The target is general transcription and DNA repair factor IIH subunit TFB5, from Venturiales: MVKAIRGVLVQADESVMAIIKQIDNERKGFILQELDMQTCLIQPDKIDELERLVKARIKQHLPDVDDDDEEE

The starting binder is an antibody Fv: VH: QVQLVQSGAEVKKPGSSVKVSCKASGGSFKGLLIGWVRQAPGQGLEWMGVIHLSYGVADYPQRFQGRVTITADESTATAYMELRSLRSDDTAVYYCARIVIGGYFFNILEYWGQGTLVTVSS VL: DIQMTQSPSSLSASVGDRVTITCRASDMIFKNLNWYQHKPGEAPKLLIYSASNLATGVPSRFSGSGSGTDFTLTINNLQPEDFATYYCQQSRGSRVSFGGGTKVEIK

A model of the two together, with the target as the first chain:
Amino acid sequence: MVKAIRGVLVQADESVMAIIKQIDNERKGFILQELDMQTCLIQPDKIDELERLVKARIKQHLPDVDDDDEEE
Amino acid sequence: QVQLVQSGAEVKKPGSSVKVSCKASGGSFKGLLIGWVRQAPGQGLEWMGVIHLSYGVADYPQRFQGRVTITADESTATAYMELRSLRSDDTAVYYCARIVIGGYFFNILEYWGQGTLVTVSS
Amino acid sequence: DIQMTQSPSSLSASVGDRVTITCRASDMIFKNLNWYQHKPGEAPKLLIYSASNLATGVPSRFSGSGSGTDFTLTINNLQPEDFATYYCQQSRGSRVSFGGGTKVEIK
């Protein structure tokens, strides 16, 4: 049986992919399928939340004034 | 550096389908994502979807679900975009583009094909 | 889907002018915004990536700024070859959207 897996394709460097996997291990429902070390399918209704979590996790480890995305 | 060469212009009747090819050459194809963008006369750029060349996994925006199929042939490094049930407002220039990583989920359309004019008329 | 609102839709300017084009996202996109130049009969050309980085071969009179939801493309010392339509673009993975475009006419 062939299943059509519908998801958002995400490509990122391996360090960001590791963060995505870490977040998915803590709370399932983000990763639908890992394609390779830099590419995965993400649950469409979770993509916005995943991006925010990844950005927060990266900022937590490497705070950078030039990379501050806060608007207010 | 990756070059993208598209198939030639096509004239189609309403209700038919069109299949545009995009052949990649000159570079590494590992992990290559090929996106599709069109521009109708007097209109802006419109995203149509993307495919992973090696795995053949595609994603489309909802407005094209059911009408567009994007496929790949890894052996020839070629992506295909098929648009079915053509209407006159599908007349447009269709572009393929290589996607490169620009950030944490952020994609850049850095390398573009030359474009393929598809004209839909009776 | 994230909607990208570009303004103005068109403008006329003289050679040497400073031109400013804005793009607003309907939701937070951080610095995930690209700018493209599109001339009739040519494929779009990447100008600015990640809000503020100049693409290879792009003259330094082009600059980008902004983060979050509000972004600006600035062309200083406008040249005749800058007559084109400019588009902003965002993505969340394979979910991509473009602004409606800004046509720059050189008078």

Numbering is sequential along each chain, with no antibody scheme. Binder residues carry a VH or VL label, and unlabelled residues are the target's. However plausible they look, the structures and binding effects here are all computed, not measured.

The site includes a strand running from Val8 to Ala12, further strand residues at Leu35, Asp36, Thr39 and Leu41, and a helical face. That face combines hydrophobic side chains (Val16, Ile20, Ile47, Leu50, Val54, Ile58) with charged ones (Asp48, Glu51, Lys55). In the starting design, CDR-H3 lies against the helices, CDR-H2 covers the Leu35 region and CDR-H1 meets Gln11. CDR-L3 runs along Val8 and Leu9 and joins CDR-L1 at the charged residues.

The first design combines VH Gly31Tyr with VH Asn107Thr and scores level with the start. The tyrosine keeps the glycine's backbone hydrogen bond to Gln11 and adds contact with Asp36, Met37 and Gln38. VH Asn107 only grazes Gln11, and the threonine has no lasting contact. Extra surface contact brings no net benefit here, so the starting Fv remains the working design.

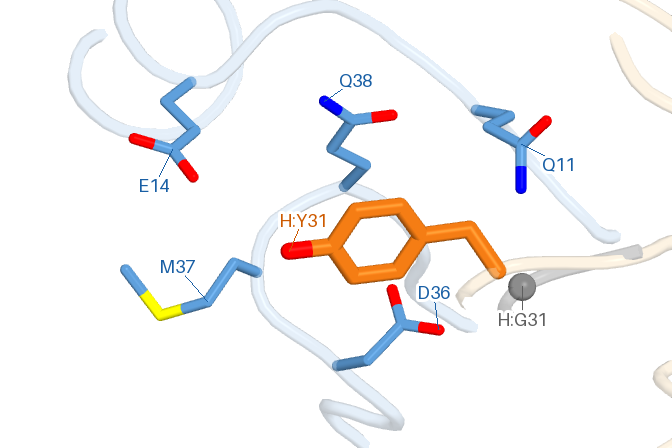
VH Gly31Tyr near Gln11, Asp36, Met37 and Gln38, with the old side chain gray, the new one orange and target residues blue. In every panel, a dashed line is a polar contact in that particular model; the text goes by what most predictions agree on, which may be fewer bonds.

Pairing VH Tyr104Phe with VL Asn32Tyr is predicted to diminish binding. The phenylalanine still rests on Val16, Lys55 and Ile58. VL Asn32, however, gives up its hydrogen bond to Glu51, and the bulkier tyrosine merely brushes Glu51, Lys55 and Asp69. That missing bond is the likelier cost, though the pair cannot settle it.

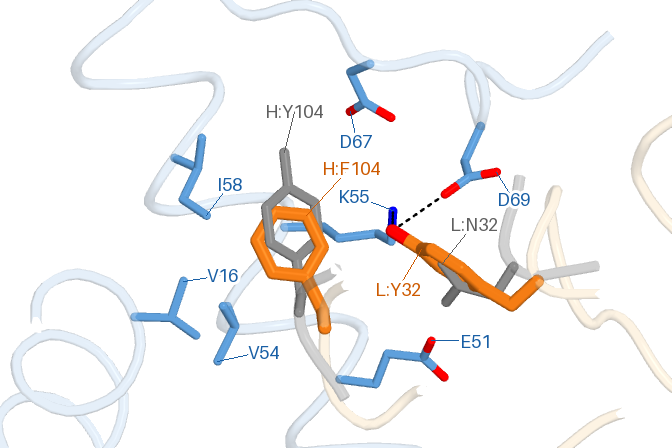
VH Tyr104Phe and VL Asn32Tyr with Val16, Glu51, Lys55, Ile58 and Asp69.

VH Tyr55Asn together with VL Ser94Arg gives a large predicted loss, and the complex can no longer be modelled reliably. Both original residues engage the target's main chain. VH Tyr55 lies against Leu35 and hydrogen bonds to its backbone, while VL Ser94 bonds to the backbone of Leu9, partly through its own. Asparagine may be too short for the first role, or arginine too large for the second.

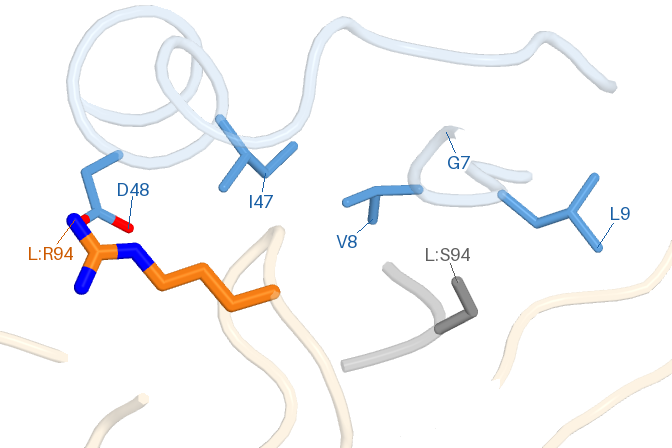
VL Ser94Arg overlaid on the working design's pose, near Gly7, Val8, Leu9, Ile47 and Asp48.

With VH Gly31Phe and VH Leu33Asp, the design scores far below the working design and has no dependable binding mode. A tyrosine was already accommodated at VH position 31, so suspicion falls on the aspartate. It replaces a leucine that sits against Gln11 with a short, charged group that would be costly to bury.

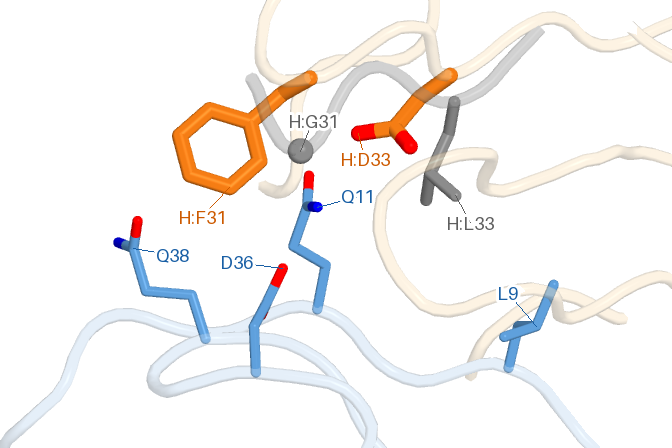
VH Gly31Phe and VH Leu33Asp overlaid on the working design's pose, beside Leu9, Gln11, Asp36 and Gln38.

VL Arg92Lys on its own is predicted to boost binding. The arginine forms salt bridges with Asp48 and Glu51 and also presses against them. Lysine keeps the salt bridges with less of the packing. Its compact ammonium group may suit the space between the carboxylates better than a broad guanidinium, although the contacts do not show why. This becomes the working design.

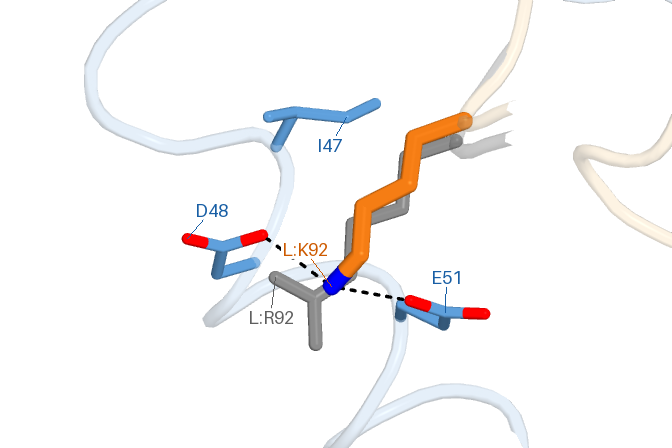
VL Arg92Lys with Ile47, Asp48 and Glu51.

Tested alone, VH Tyr104Phe leaves predicted binding about the same. The ring stays on Val16, Lys55 and Ile58 and also reaches Val54, while VL Lys31 picks up a salt bridge to Asp68. The hydroxyl therefore looks dispensable, which points to VL Asn32Tyr as the cause of the earlier paired loss. The working design keeps its tyrosine.

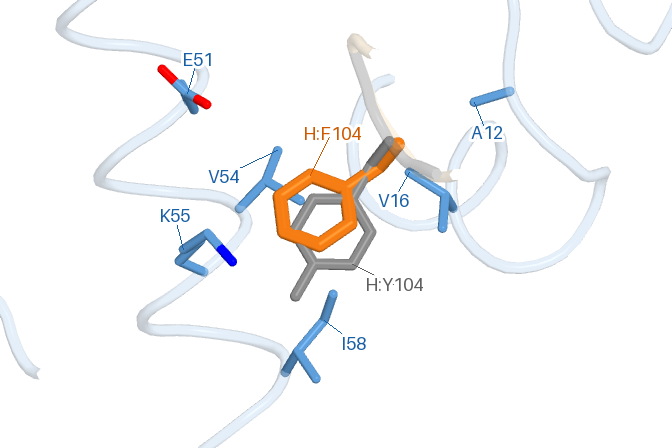
VH Tyr104Phe among Val16, Val54, Lys55 and Ile58.

The combination of VH Tyr55Asp and VL Gly93Lys comes out far behind in the prediction, with no trustworthy placement on the target. Aspartate removes the ring from Leu35 and brings negative charge into the neighborhood of Asp36. VL Gly93 only skims Val8, Leu9 and Val10, but there may be no room for a lysine so close to that strand. Either replacement could be responsible.

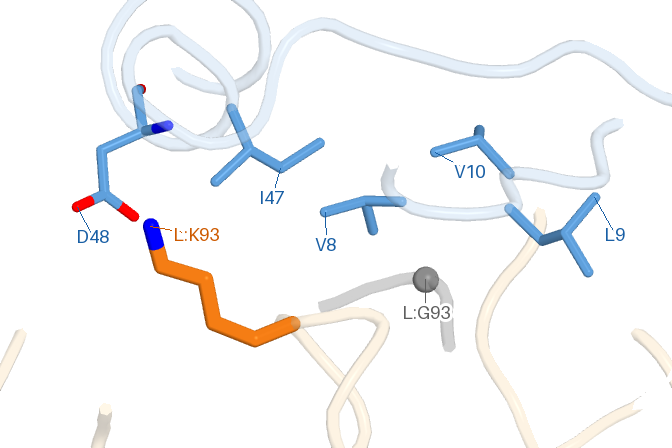
VL Gly93Lys overlaid on the working design's pose, near Val8, Leu9, Val10, Ile47 and Asp48.

VH Phe105Glu is expected to make a much weaker binder, and its position on the target becomes uncertain. The phenylalanine fills a pocket between strand and helices, lined by Val10, Ile20, Ile47, Leu50 and Val54, with Glu51 alongside. Glutamate would sacrifice that hydrophobic packing and bury a negative charge next to another. This single replacement marks the position as a likely anchor.

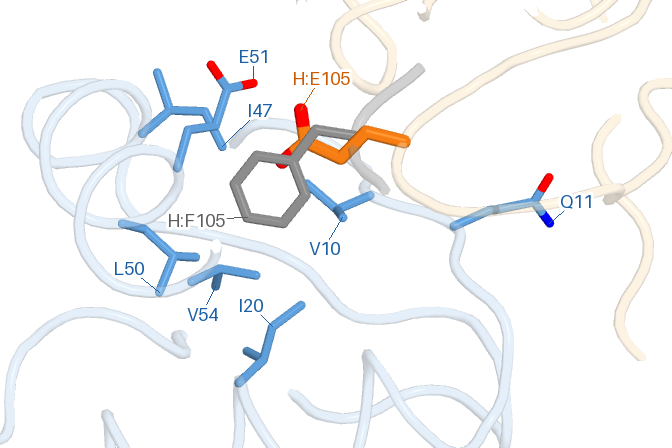
VH Phe105Glu with Val10, Ile20, Ile47, Leu50, Glu51 and Val54.

For VH Leu33Glu, the result is a large predicted loss. The glutamate makes a hydrogen bond to Gln11 in place of the leucine's packing, but nearby VH His52 loses its contacts with Leu35 and Thr39 and its hydrogen bond to Asp36. One new polar bond apparently cannot pay for disturbing CDR-H2. Both acids tried at this position now belong to designs that fare badly.

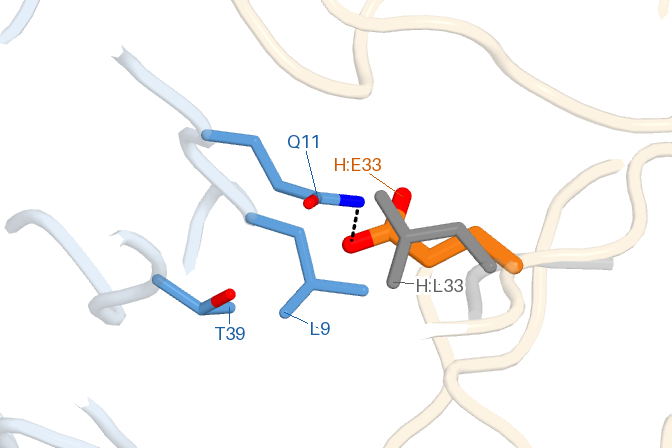
VH Leu33Glu beside Leu9, Gln11 and Thr39.

VL Ser94Thr scores below the working design. Threonine preserves the hydrogen bonds and packing with Leu9, so the local contacts do not explain the drop. Further away, VH Val57 loses touch with Leu41, which suggests that the added methyl group may shift how the Fv sits.

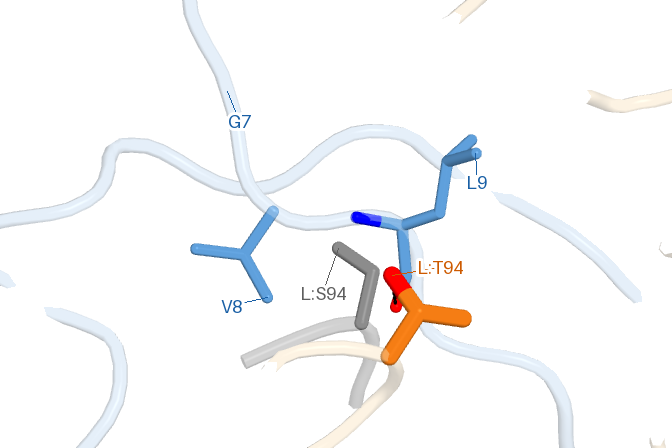
VL Ser94Thr alongside Gly7, Val8 and Leu9.

A design carrying VH Phe105Trp and VL Phe30Tyr comes out ahead in the prediction. Tryptophan occupies the same pocket, touching Val10, Ile20, Ile47, Leu50 and Glu51, though not Val54. The tyrosine lies over Glu51 and Lys55 as the phenylalanine did. A larger ring could fill the pocket more fully, and a hydroxyl could suit the charged surface, but neither effect is isolated. Both replacements enter the working design.

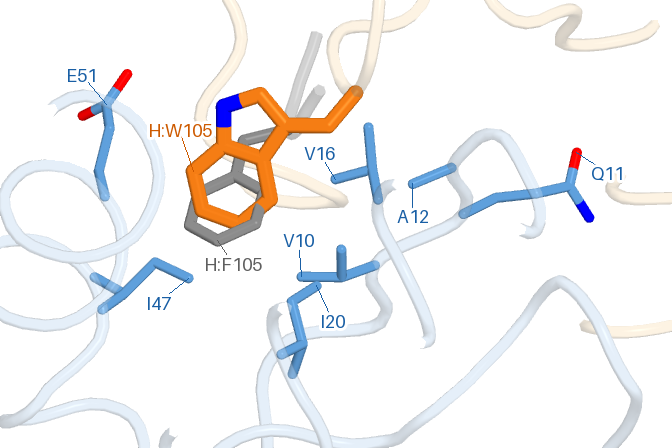
VH Phe105Trp with Val10, Val16, Ile20, Ile47 and Glu51.

Making VH Tyr104Thr and VL Ser94Gly together is predicted to diminish binding sharply, leaving no credible model of the complex. In the working design, VH Tyr104 covers Val16, Val54, Lys55 and Ile58 and hydrogen bonds to Lys55, a span too wide for threonine. Glycine removes the serine side chain from Leu9 and may loosen the loop. The two costs cannot be separated.

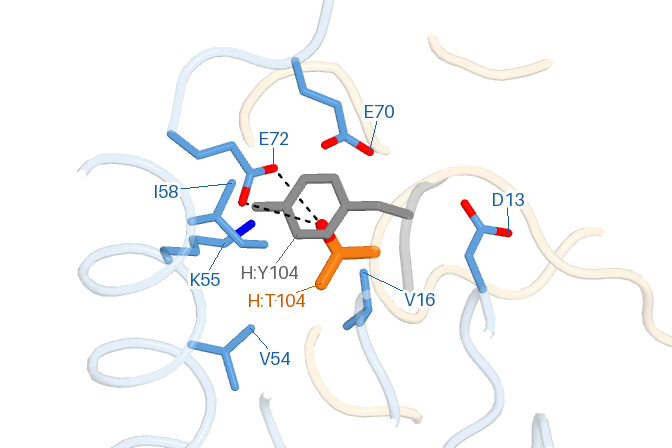
VH Tyr104Thr near Val16, Val54, Lys55 and Ile58.

VH Tyr104Phe with VH Asn107Phe scores about even with the working design. The ring at VH position 104 loses the Lys55 hydrogen bond and the Ile58 contact but reaches Glu51. VH Phe107 makes only glancing contact with Leu9. In CDR-H2, VH Tyr55 gains contact with Asp36 as VH His52 lets go of Leu35 and Asp36. The reshuffle has no clear net effect, and neither replacement is kept.

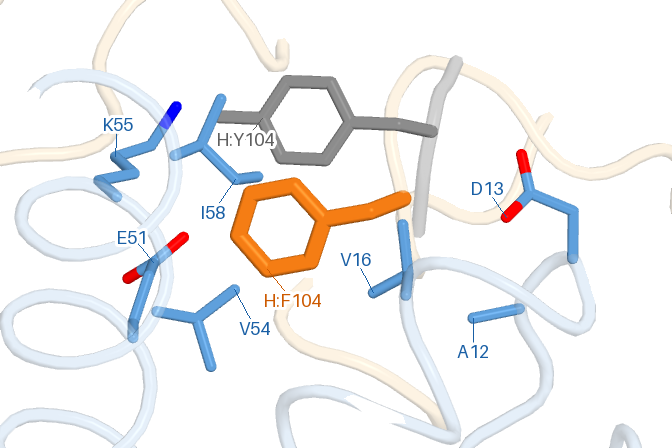
VH Tyr104Phe with Val16, Glu51, Val54, Lys55 and Ile58.

Combining VH Gly31Asp and VL Asn32Gly yields a predicted loss. The aspartate retains the backbone bond to Gln11 but sits against Asp36, where like charges should repel. Glycine forfeits the hydrogen bond to Glu51 and has no stable contact of its own. Both are plausible penalties, and the second echoes the earlier design that removed VL Asn32.

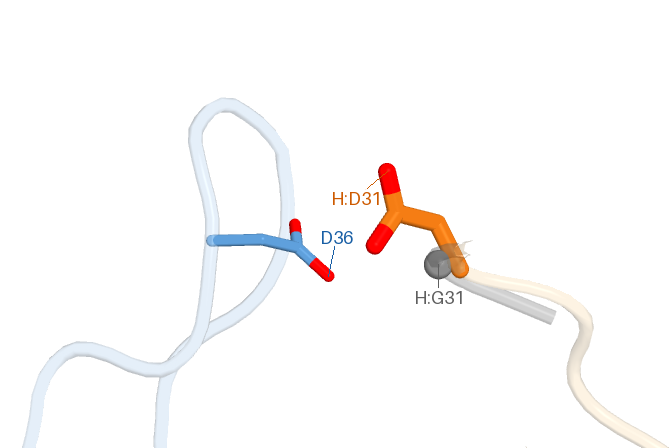
VH Gly31Asp next to Asp36.

VL Gly93Ser alone scores far below the working design, and no convincing bound arrangement emerges. The glycine's light contact with Val8, Leu9 and Val10 gives little warning of this. It lies between VL Lys92 and VL Ser94, so it may provide the clearance or backbone shape that lets both reach their partners. If even serine is too much, the earlier lysine here could have been enough to spoil its design.

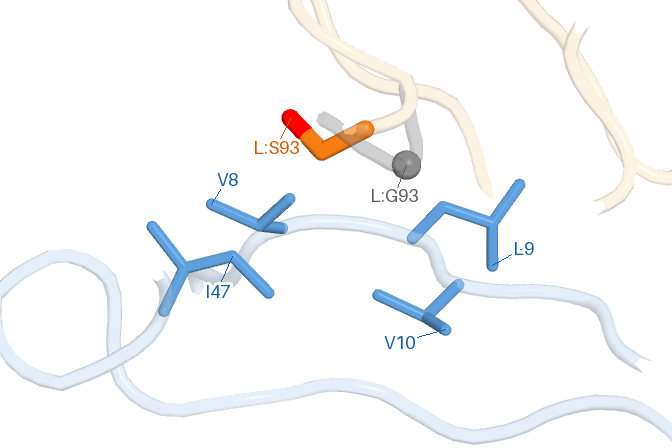
VL Gly93Ser beside Val8, Leu9, Val10 and Ile47.

The design with VL Tyr30Leu and VL Lys92Arg is expected to be a weaker binder. Leucine keeps contact with Lys55 but not Glu51, and VH Tyr104 also slips off Lys55. Arginine maintains the salt bridges and packs against Glu51. Restoring it reverses an earlier gain, so the leucine cannot be assigned the whole loss.

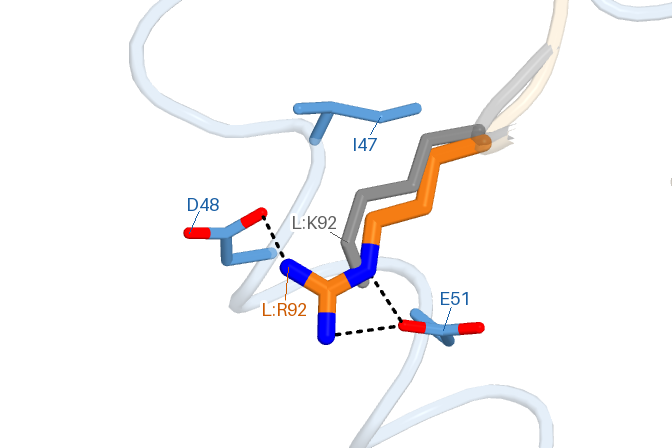
VL Lys92Arg with Ile47, Asp48 and Glu51.

VH Tyr55Lys plus VH Asn107Phe gives a predicted gain. Lysine drops the hydrogen bond to the Leu35 backbone but still lies against that residue. Unlike asparagine or aspartate, it has a long hydrocarbon stem, and its charge may suit the area around Asp36, although no salt bridge appears. VH Phe107 again just grazes Leu9. Elsewhere, VH Leu33 gains contact with Leu9 and VH Trp105 with Val54, while VH Ile101 leaves Ala12. VH Phe107 brought no gain in its previous pairing, which hints at the lysine without proving it. Both are carried into the working design.

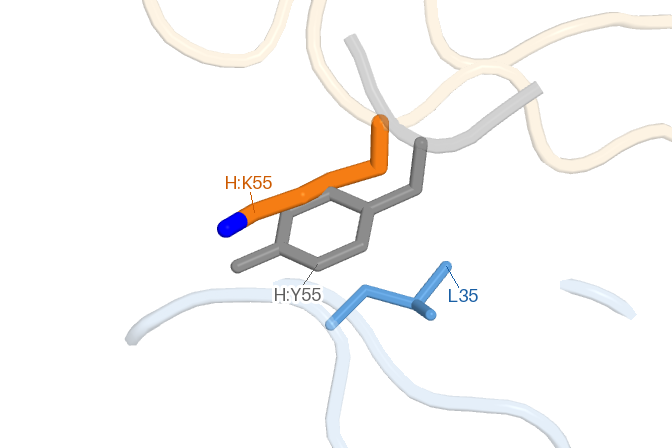
VH Tyr55Lys beside Leu35.

VH Tyr104Phe combined with VH Trp105Phe makes no appreciable difference in the prediction. VH Phe104 keeps the helical contacts and adds Glu51. VH Phe105 stays in the pocket, losing Val54 but gaining a main-chain hydrogen bond with Gln11. Tryptophan thus seems optional, and VL Tyr30 may have contributed to the earlier paired gain. The working design is unchanged.

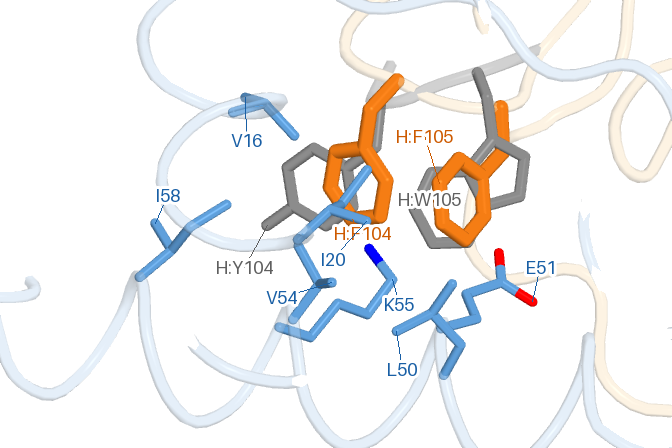
VH Tyr104Phe and VH Trp105Phe with Val16, Ile20, Leu50, Glu51, Val54, Lys55 and Ile58.

The best design overall carries VH Tyr55Lys, VH Phe105Trp, VH Asn107Phe, VL Phe30Tyr and VL Arg92Lys. It scores far above the start, and its interface is modelled with confidence.

Its sequence is: VH: QVQLVQSGAEVKKPGSSVKVSCKASGGSFKGLLIGWVRQAPGQGLEWMGVIHLSKGVADYPQRFQGRVTITADESTATAYMELRSLRSDDTAVYYCARIVIGGYWFFILEYWGQGTLVTVSS VL: DIQMTQSPSSLSASVGDRVTITCRASDMIYKNLNWYQHKPGEAPKLLIYSASNLATGVPSRFSGSGSGTDFTLTINNLQPEDFATYYCQQSKGSRVSFGGGTKVEIK

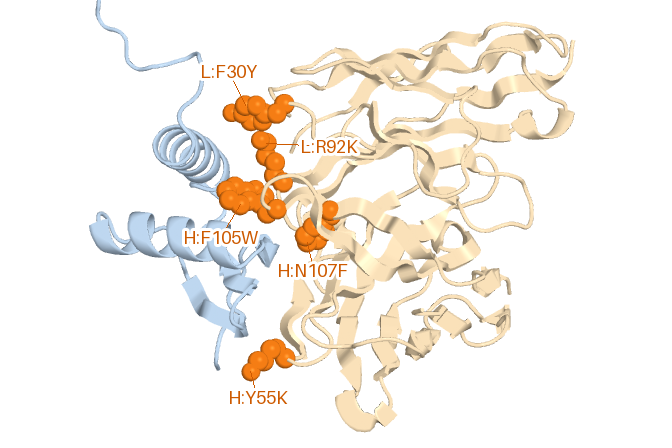
The whole final complex, with the target pale blue, the binder pale orange and side chains that differ from the start as orange spheres.

Against this target, the predictions favor a pair of aromatic residues in CDR-H3: tryptophan or phenylalanine at VH 105 in the pocket around Val10, Ile20 and Leu50, and tyrosine or phenylalanine at VH 104 across Val16, Lys55 and Ile58. At the charged patch, they favor lysine over arginine at VL 92 to bridge Asp48 and Glu51, an aromatic at VL 30, and asparagine at VL 32. Along the Leu9 strand, they favor glycine at VL 93 and serine at VL 94, where even small additions are costly. VH 33 does best as the hydrophobic leucine against Gln11, and VH 55 appears to suit a long side chain that can lie on Leu35.

The main things to avoid are acids at VH 105 or VH 33 and extra bulk at VL 93 or VL 94. On the weaker evidence of paired replacements, also avoid negative charge near Asp36, losing the ring at VH 104, and giving up the hydrogen bond from VL 32 to Glu51.